The binder covered a mixed surface on bacterial D-Tyr-tRNA(Tyr) deacylase: strands with exposed backbone groups, and beside them a helix bearing both hydrophobic and charged side chains.

Target sequence: MRAVIQRVAKAQVLVDGQVVSRISKGLLVLIGIGINDTIDTADYLVKKIVDLRIFEDSAGKMNLSIKDINGELLLVI

Starting nanobody: DVQLVESGGGLVQPGGSLRLSCAASGFTLSDYAIGWFRQAPGKEREFIGAIRDSLGLIYYADSEQGRFTISRDNSKNTLYLQMNSLRPEDTAVYYCAKGRGLTIAVRYPEDYNYWGQGTLVTVSS

Predicted complex (target, then binder):
């Protein structure tokens, strides 16, 4: 299982012109699923992603996680 | 069948406290984002807060200034909203809602696929 992680100020998913999911600041995560992947595999990956320090603190250093910024995560498979 | 049943609403004086419950059935509460919303007459549903328990995440609306606390009792599959320092503008129907899947999209009503019936909170002298 592989993920592409992108910081966003906002994101949404539309199906046939209808918003079916949306977030404010946080992460857009695109997951590539292999044949042996399960729901538990994806859950484990999300748990790891929420602890990544990929947001800037007040000094401009990547010391903050999505939890620290009260951010949301939009998962796309 | 997925169900969410809110309870604990009622009449309370300004400055008072109230604890709302959201009893979940048909799914394990800790596996999903569960949100609290409220709707005052003539207004849209307003986000209050949410929990994604298995990920250690709790969210509150920016407008909430520490008056509301979300907690849970996983043995009862129940979520709580403790509301303190209540004001007349807190008068609304309070809803809990279940999010979809593994995502952590919590702040918007369209992020939720199941809703409770609501419980009325009236804050008045």
């Amino acid at each position: 299982m592989r993920a592409v992680i992108q910081r966003v100020a906002k994101a949404q998913v539309l199906v046939d012109g209808q918003v079916v999911s949306r977030i404010s600041k946080g992460l857009l995560v695109l997951i590539g699923i292999g044949i042996n992947d399960t729901i538990d595999t994806a859950d484990y990956l999300v748990k790891k992603i929420v602890d990544l320090r990929i947001f800037e603190d007040s000094a401009g250093k990547m010391n903050l996680s999505i939890k620290d910024i009260n951010g949301e995560l939009l998962l796309v498979i | 069948d997925v169900q969410l049943v809110e309870s604990g609403g009622g009449l309370v004086q300004p400055g008072g406290s109230l604890r709302l419950s959201c009893a979940a059935s048909g799914f394990t509460l800790s596996d999903y984002a569960i949100g609290w919303f409220r709707q005052a007459p003539g207004k849209e549903r307003e986000f209050i807060g949410a929990i994604r328990d298995s990920l250690g995440l709790i969210y509150y609306a920016d407008s909430e200034q520490g008056r509301f606390t979300i907690s849970r009792d996983n043995s009862k599959n129940t979520l709580y909203l403790q509301m303190n320092s209540l004001r007349p503008e807190d008068t609304a129907v309070y809803y809990c809602a279940k999010g979809r899947g593994l995502t952590i999209a919590v702040r918007y009503p369209e992020d939720y696929n199941y809703w409770g019936q609501g419980t009325l909170v009236t804050v008045s002298s």

Residues are numbered sequentially along each chain, not by an antibody scheme. The nanobody's CDR3 lay along target residues V19 to S24 and N70 to L75, and reached the helix at I39, A42 and D43. Its CDR2 met target K47, K67, N70 and G71. All structures here were predicted, and every change in binding was computed from them, not measured.

## Step 1: G101→R

Binder G101, in CDR3, had no steady contact with the target. With G101→R, the design scored above the starting nanobody and became the running best. The arginine lay against target I39 and formed a salt bridge with D43. It probably helped by reaching a part of the helix that suited both its aliphatic stem and its positive tip.

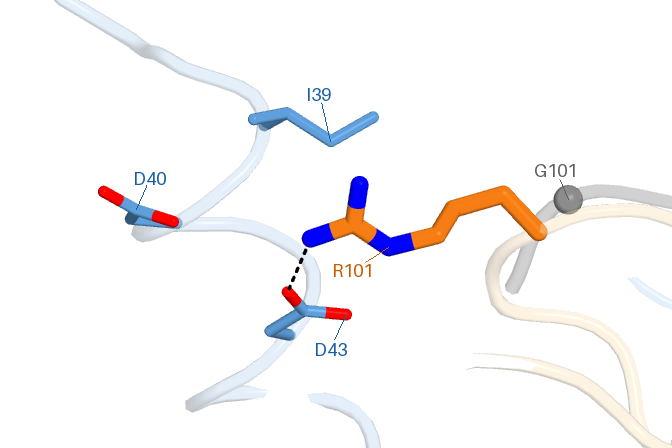
G101→R beside target I39, D40 and D43, with the old side chain gray, the new one orange and the target's residues blue. Only one of the repeated predictions is pictured each time, with dashes for its possible hydrogen bonds; the text counts only contacts that most of the models share.

## Step 2: I104→T

I104→T put a smaller, polar side chain on a CDR3 residue that rested on target L73 and paired with it backbone to backbone. Predicted affinity was lower, and isoleucine stayed. Threonine kept both contacts and added a hydrogen bond to the L73 backbone. That bond may not have repaid the cost of burying a hydroxyl in hydrophobic surroundings.

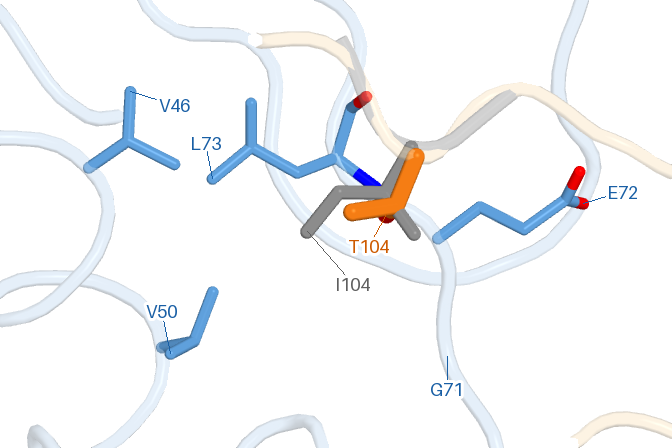
I104→T with target V46, V50 and L73.

## Step 3: L55→Y and G56→D

L55→Y and G56→D were made together in CDR2. L55 had leaned on target K47 and bonded to K67 through its own backbone, while G56 had no steady contact. The pair scored above the running best and was carried forward.

Y55 retained the leucine's contacts, spread onto target D43 and V46, and hydrogen-bonded to D43. D56 only grazed K67, and binder A105 gained a backbone pairing with target L73. Tyrosine looked the likelier contributor, but neither mutation was tested alone.

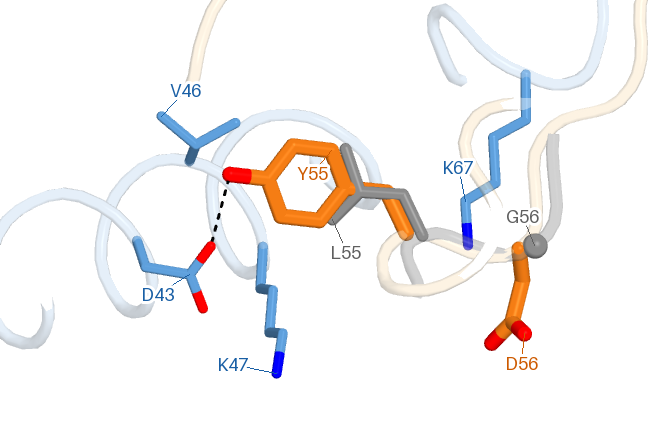
L55→Y and G56→D with target D43, V46, K47 and K67.

## Step 4: R100→V

In CDR3, R100 donated a hydrogen bond to the backbone of target V20. R100→V scored below the running best and was dropped. Valine made no lasting contact, presumably because its short side chain had neither the reach nor a donor group.

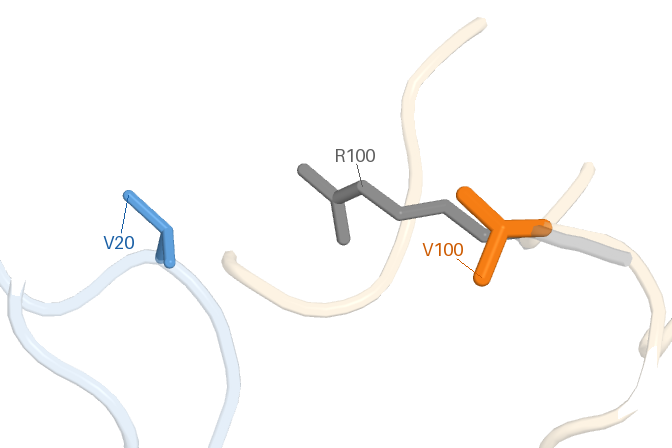
R100→V near target V20.

## Step 5: Y55→T

Y55→T removed the ring that covered target D43, V46 and K47 and hydrogen-bonded to D43. Predicted affinity was far lower, so tyrosine remained. Threonine kept the backbone bond to K67 but touched the helix only at V50, and binder A105 lost its pairing with target L73. A new salt bridge from binder R52 to target D43 apparently could not replace the ring's broad coverage.

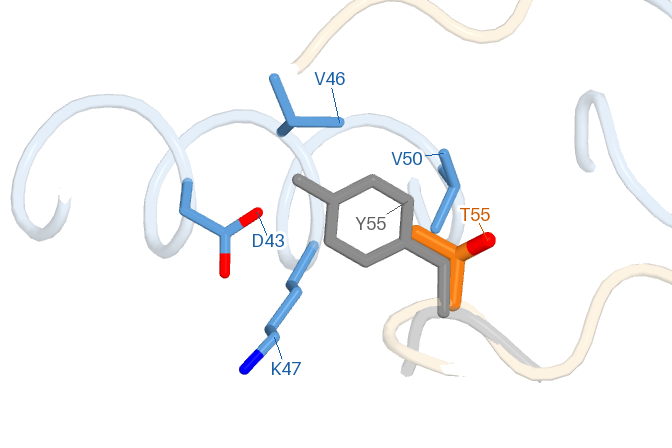
Y55→T against target D43, V46, K47 and V50.

## Step 6: L102→W

Binder L102 sat among target I39, A42, D43 and L75, where helix met strand. The L102→W design scored below the running best and was set aside. Tryptophan also reached V46 and I77 and hydrogen-bonded to D43. However, binder Y55 no longer lay against D43, and R101 traded its I39 contact for a D43 salt bridge. The large ring probably gained its contacts by crowding its neighbours.

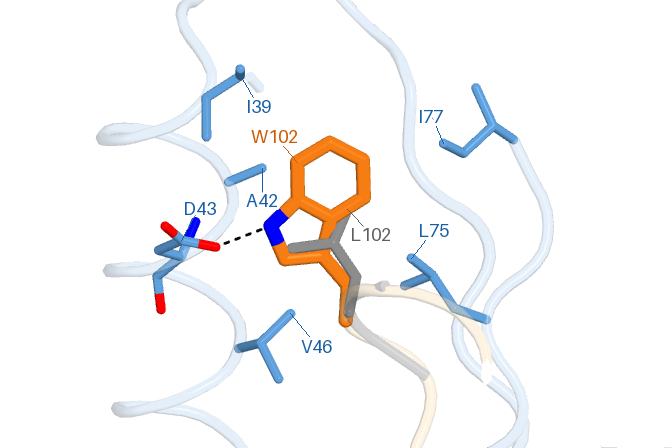
L102→W among target I39, A42, D43, V46, L75 and I77.

## Step 7: V106→F

V106→F enlarged a CDR3 residue that nestled against target E72 and bonded to it through the binder's backbone. It scored far below the running best and was discarded. The backbone bond survived, but the packing did not. Binder Y59, R100 and T103 also lost their hydrogen bonds to target G71, V20 and L73, respectively. Although salt bridges formed elsewhere, the ring seemed to have unseated the binder from the strands.

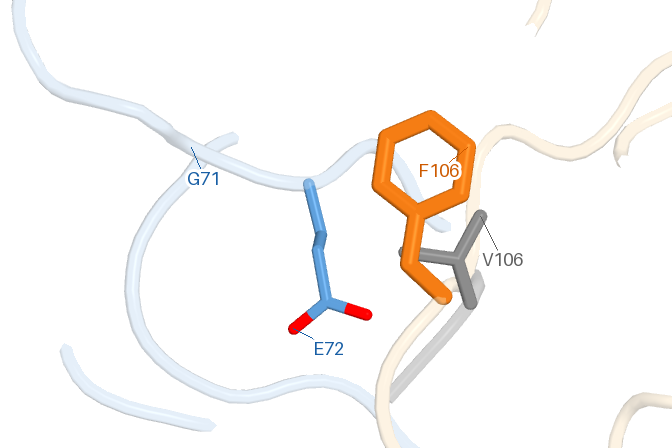
V106→F next to target G71 and E72.

## Step 8: R101→S

In the running best, binder R101 touched target I39, though it no longer showed the D43 salt bridge. R101→S gave lower predicted affinity, and arginine was kept. Serine found no steady partner, and the pairing of binder A105 with target L73 disappeared. Like the original glycine, it was probably too short to reach the helix.

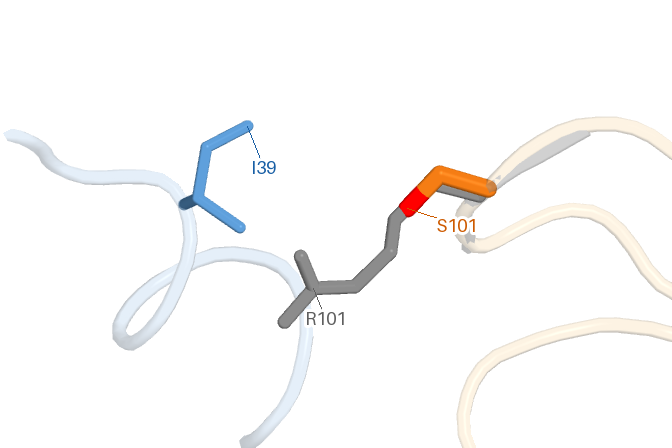
R101→S near target I39.

## Step 9: A105→L

Binder A105 met the target through a backbone-to-backbone hydrogen bond with L73. After A105→L, the design scored far below the running best and was not kept. No reliable binding pose was predicted, so contacts could not explain the result. One possibility was that the close approach of the backbones left no room for leucine.

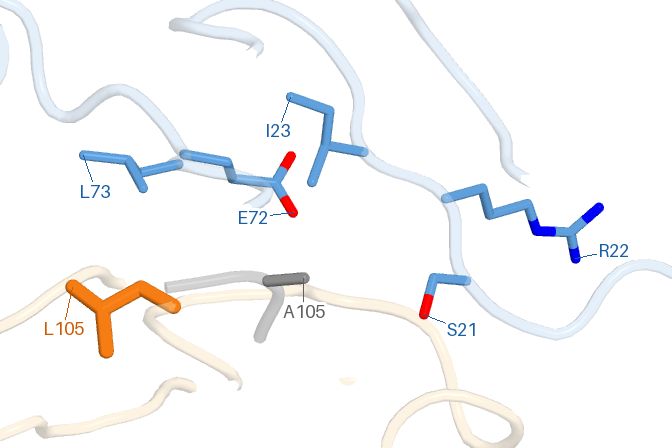
A105→L with target S21, R22, I23, E72 and L73.

## Step 10: I104→M and V106→K

This step combined I104→M and V106→K. The old residues held target L73 and E72, respectively, through packing and backbone hydrogen bonds. Predicted affinity was much lower, and neither mutation was retained.

M104 touched target V50 and L73, and K106 hydrogen-bonded to S21, but both backbone bonds were gone. Binder Y59, R100 and T103 lost the same bonds as with V106→F. That resemblance suggested trouble with a large residue at 106, though methionine's share could not be separated.

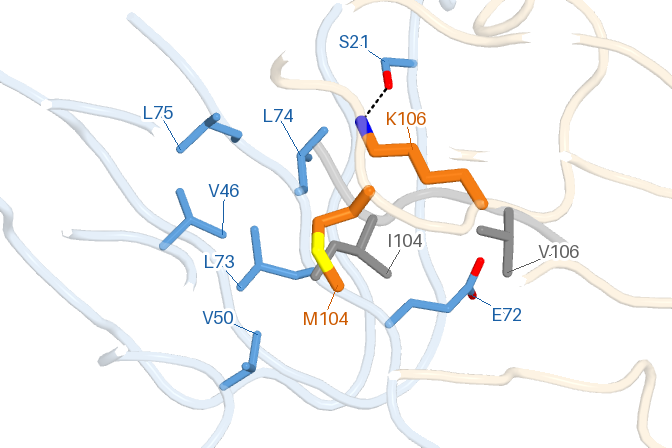
I104→M and V106→K with target S21, V50, E72 and L73.

## Step 11: E110→M

E110→M removed the charge from a CDR3 residue lying against target V19. The variant scored below the running best, which kept its glutamate. Methionine touched V19, S21 and R22, but binder D111 stopped packing against R22 and A105 lost its bond to L73. Glutamate had formed a salt bridge with R22 in the starting design, so a negative charge may have mattered more here than extra contact.

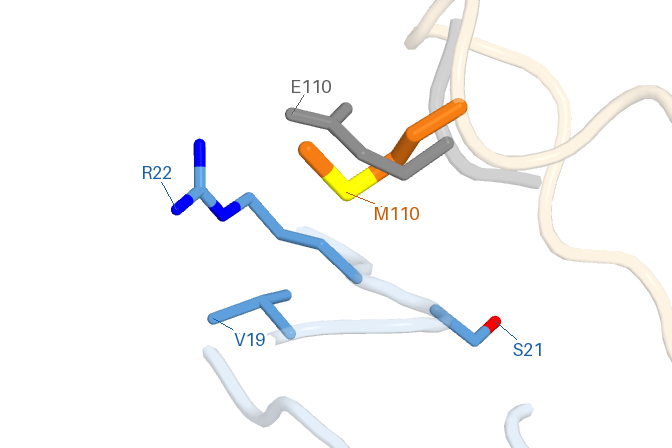
E110→M beside target V19, S21 and R22.

## Step 12: D111→N

Binder D111 hydrogen-bonded to target S21 and the R22 backbone, rested on R22, and lay near the likewise negative E72. With D111→N, predicted affinity was higher, and this design became the running best. Asparagine gave up the packing but kept the hydrogen bonds. The gain most likely came from relieving charge repulsion with a neutral group of nearly the same shape.

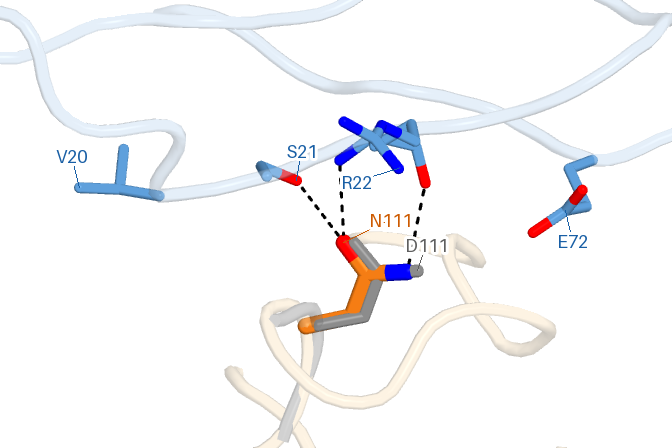
D111→N with target V20, S21, R22 and E72.

## Step 13: R100→K and I104→V

R100→K changed the residue bonded to the backbone of target V20, and I104→V shortened the one paired with and resting on L73. Together they scored about level with the running best and were not adopted. Those contacts all persisted, probably because lysine was still a long donor and valine still branched and hydrophobic.

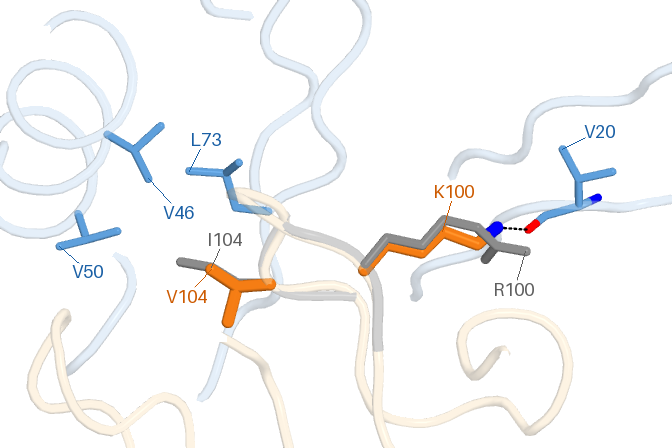
R100→K and I104→V with target V20, V46, V50 and L73.

## Step 14: I104→V

I104→V was then made alone, at the binder's contact with target L73. Predicted affinity was essentially unchanged, and isoleucine stayed. Valine preserved the pairing and packing, although binder E110 slipped off target R22. Since the similarly sized threonine had scored lower, nonpolar character seemed to matter more than isoleucine's extra carbon.

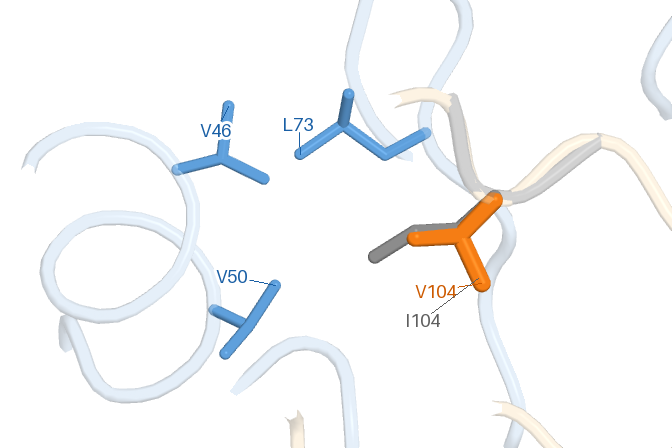
I104→V beside target V46, V50 and L73.

## Step 15: R100→K

R100→K, also made alone, replaced the guanidinium group that bonded to the backbone of target V20. The design roughly tied with the running best, which kept arginine. Lysine made the same bond. Set against the valine result, this suggested that either long, positive donor would serve.

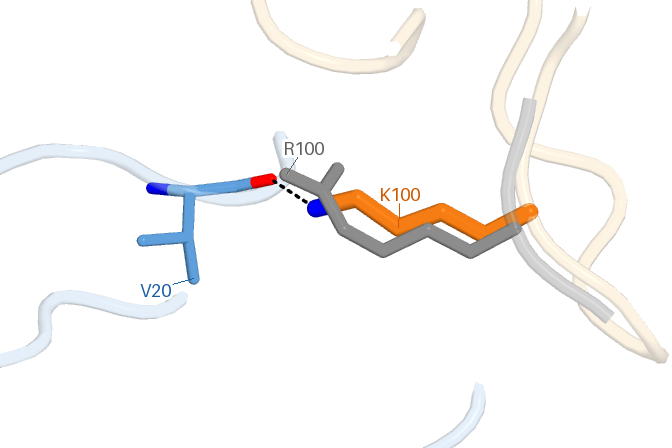
R100→K near target V20.

## Step 16: Y59→R and L102→Y

Y59→R altered a CDR2 residue that lay over target N70 and G71 and bonded to the G71 backbone. Alongside it, L102→Y altered the leucine among target I39, A42, D43 and L75. The pair scored far below the running best and was dropped.

R59 bonded to the backbones of target I66 and G71 and still touched N70, but no longer covered G71. Y102 kept the leucine's contacts and added I77. The contacts did not account for so large a loss; the missing ring at 59, the bulk at 102, or both could have been responsible.

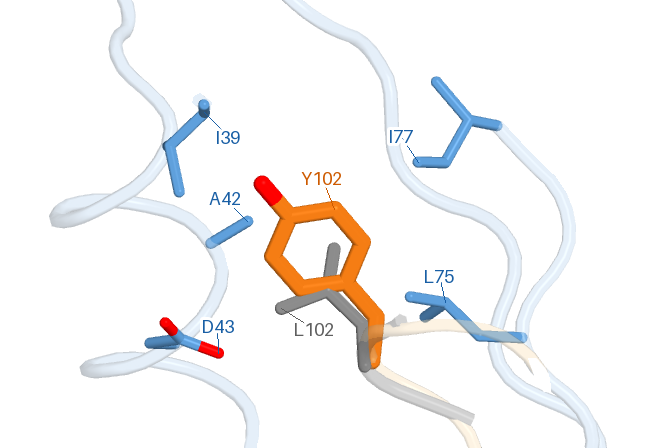
L102→Y among target I39, A42, D43, L75 and I77.

## Step 17: D31→T and I104→V

D31→T, at a CDR1 position with no steady target contact, was combined with I104→V at the contact with target L73. Predicted affinity stayed about the same, and the running best stood. T31 found no partner either, and V104 held L73 as before. With valine already neutral alone, the mutation at 31 appeared to matter little.

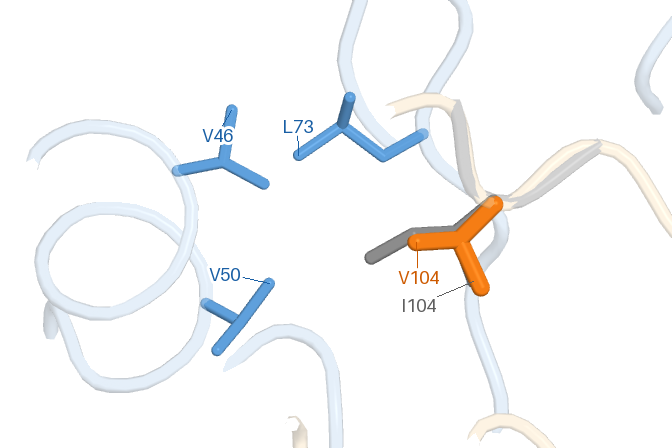
I104→V with target V46, V50 and L73.

## Step 18: T103→I

Binder T103 hydrogen-bonded to the backbones of target L73 and L75. T103→I left predicted affinity far lower and was rejected. Isoleucine, lacking a hydroxyl, made neither bond and only brushed L73. Despite the leucines in this strand, what the target presented here was polar backbone, which probably needed a polar partner.

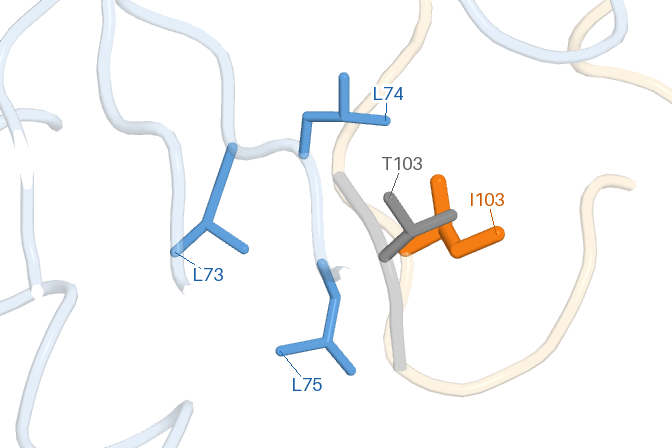
T103→I along target L73, L74 and L75.

## Step 19: Y55→W

Y55→W enlarged the ring that covered target D43, V46 and K47, on a residue hydrogen-bonded to D43 and K67. It scored below the running best, and tyrosine was retained. Tryptophan reproduced those contacts, and binder R52 gained a salt bridge with D43, but T103 lost its bond to the backbone of target L75. The bigger ring may have shifted CDR3 enough to weaken its hold on the strand.

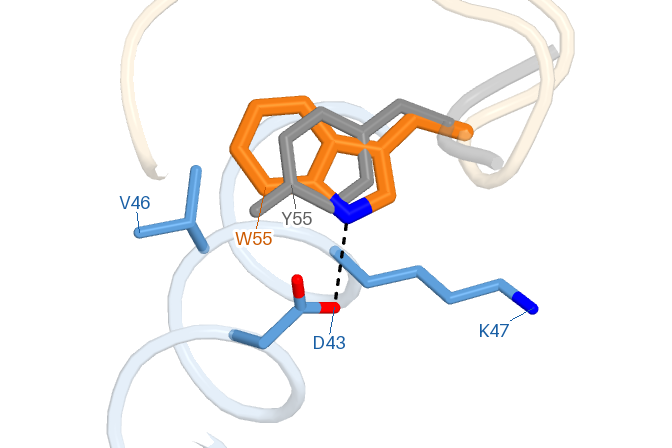
Y55→W against target D43, V46 and K47.

## The final design

The overall best was the design from step 12, carrying L55→Y, G56→D, G101→R and D111→N. It scored far above the starting nanobody, and its interface was predicted with confidence.

Final sequence: DVQLVESGGGLVQPGGSLRLSCAASGFTLSDYAIGWFRQAPGKEREFIGAIRDSYDLIYYADSEQGRFTISRDNSKNTLYLQMNSLRPEDTAVYYCAKGRRLTIAVRYPENYNYWGQGTLVTVSS

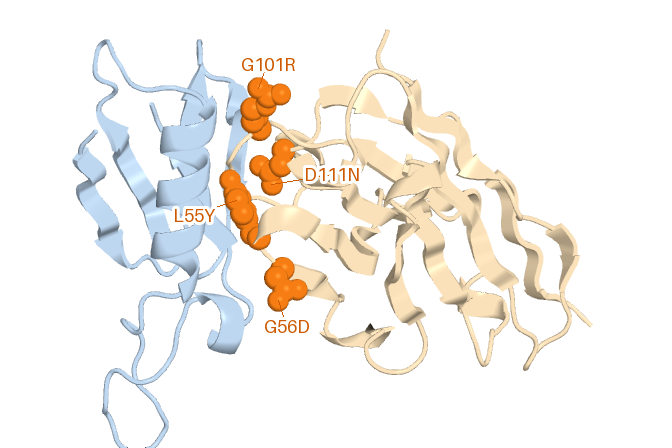
The whole final complex, with the target pale blue, the binder pale orange and the side chains that differ from the start as orange spheres.

## What the target wanted

The predictions favored a CDR3 fitted closely to the target strand from E72 to L75. On the binder, that meant a hydroxyl at 103, a branched hydrophobic residue at 104 (isoleucine or valine), and compact residues at 105 and 106. Binder R107, salt-bridged to target E72, and Y108, against R22 to S24, also carried the interface but were never varied.

Along the target's other strand, the predictions preferred arginine or lysine at binder position 100, glutamate at 110 near target R22, and neutral asparagine at 111 near target E72. Against the helix, they favored tyrosine at binder 55, arginine at 101 and leucine at 102. Binder Y59 covered the target's N70–G71 loop, though its contribution was never isolated.

The changes to avoid were added bulk at binder 102, 105 or 106, loss of the hydroxyl at 103, a polar group at 104, short side chains at 55, 100 or 101, an oversized ring at 55, and a negative charge beside target E72. Extra contacts did not raise predicted affinity when they came at the expense of existing packing or backbone hydrogen bonds.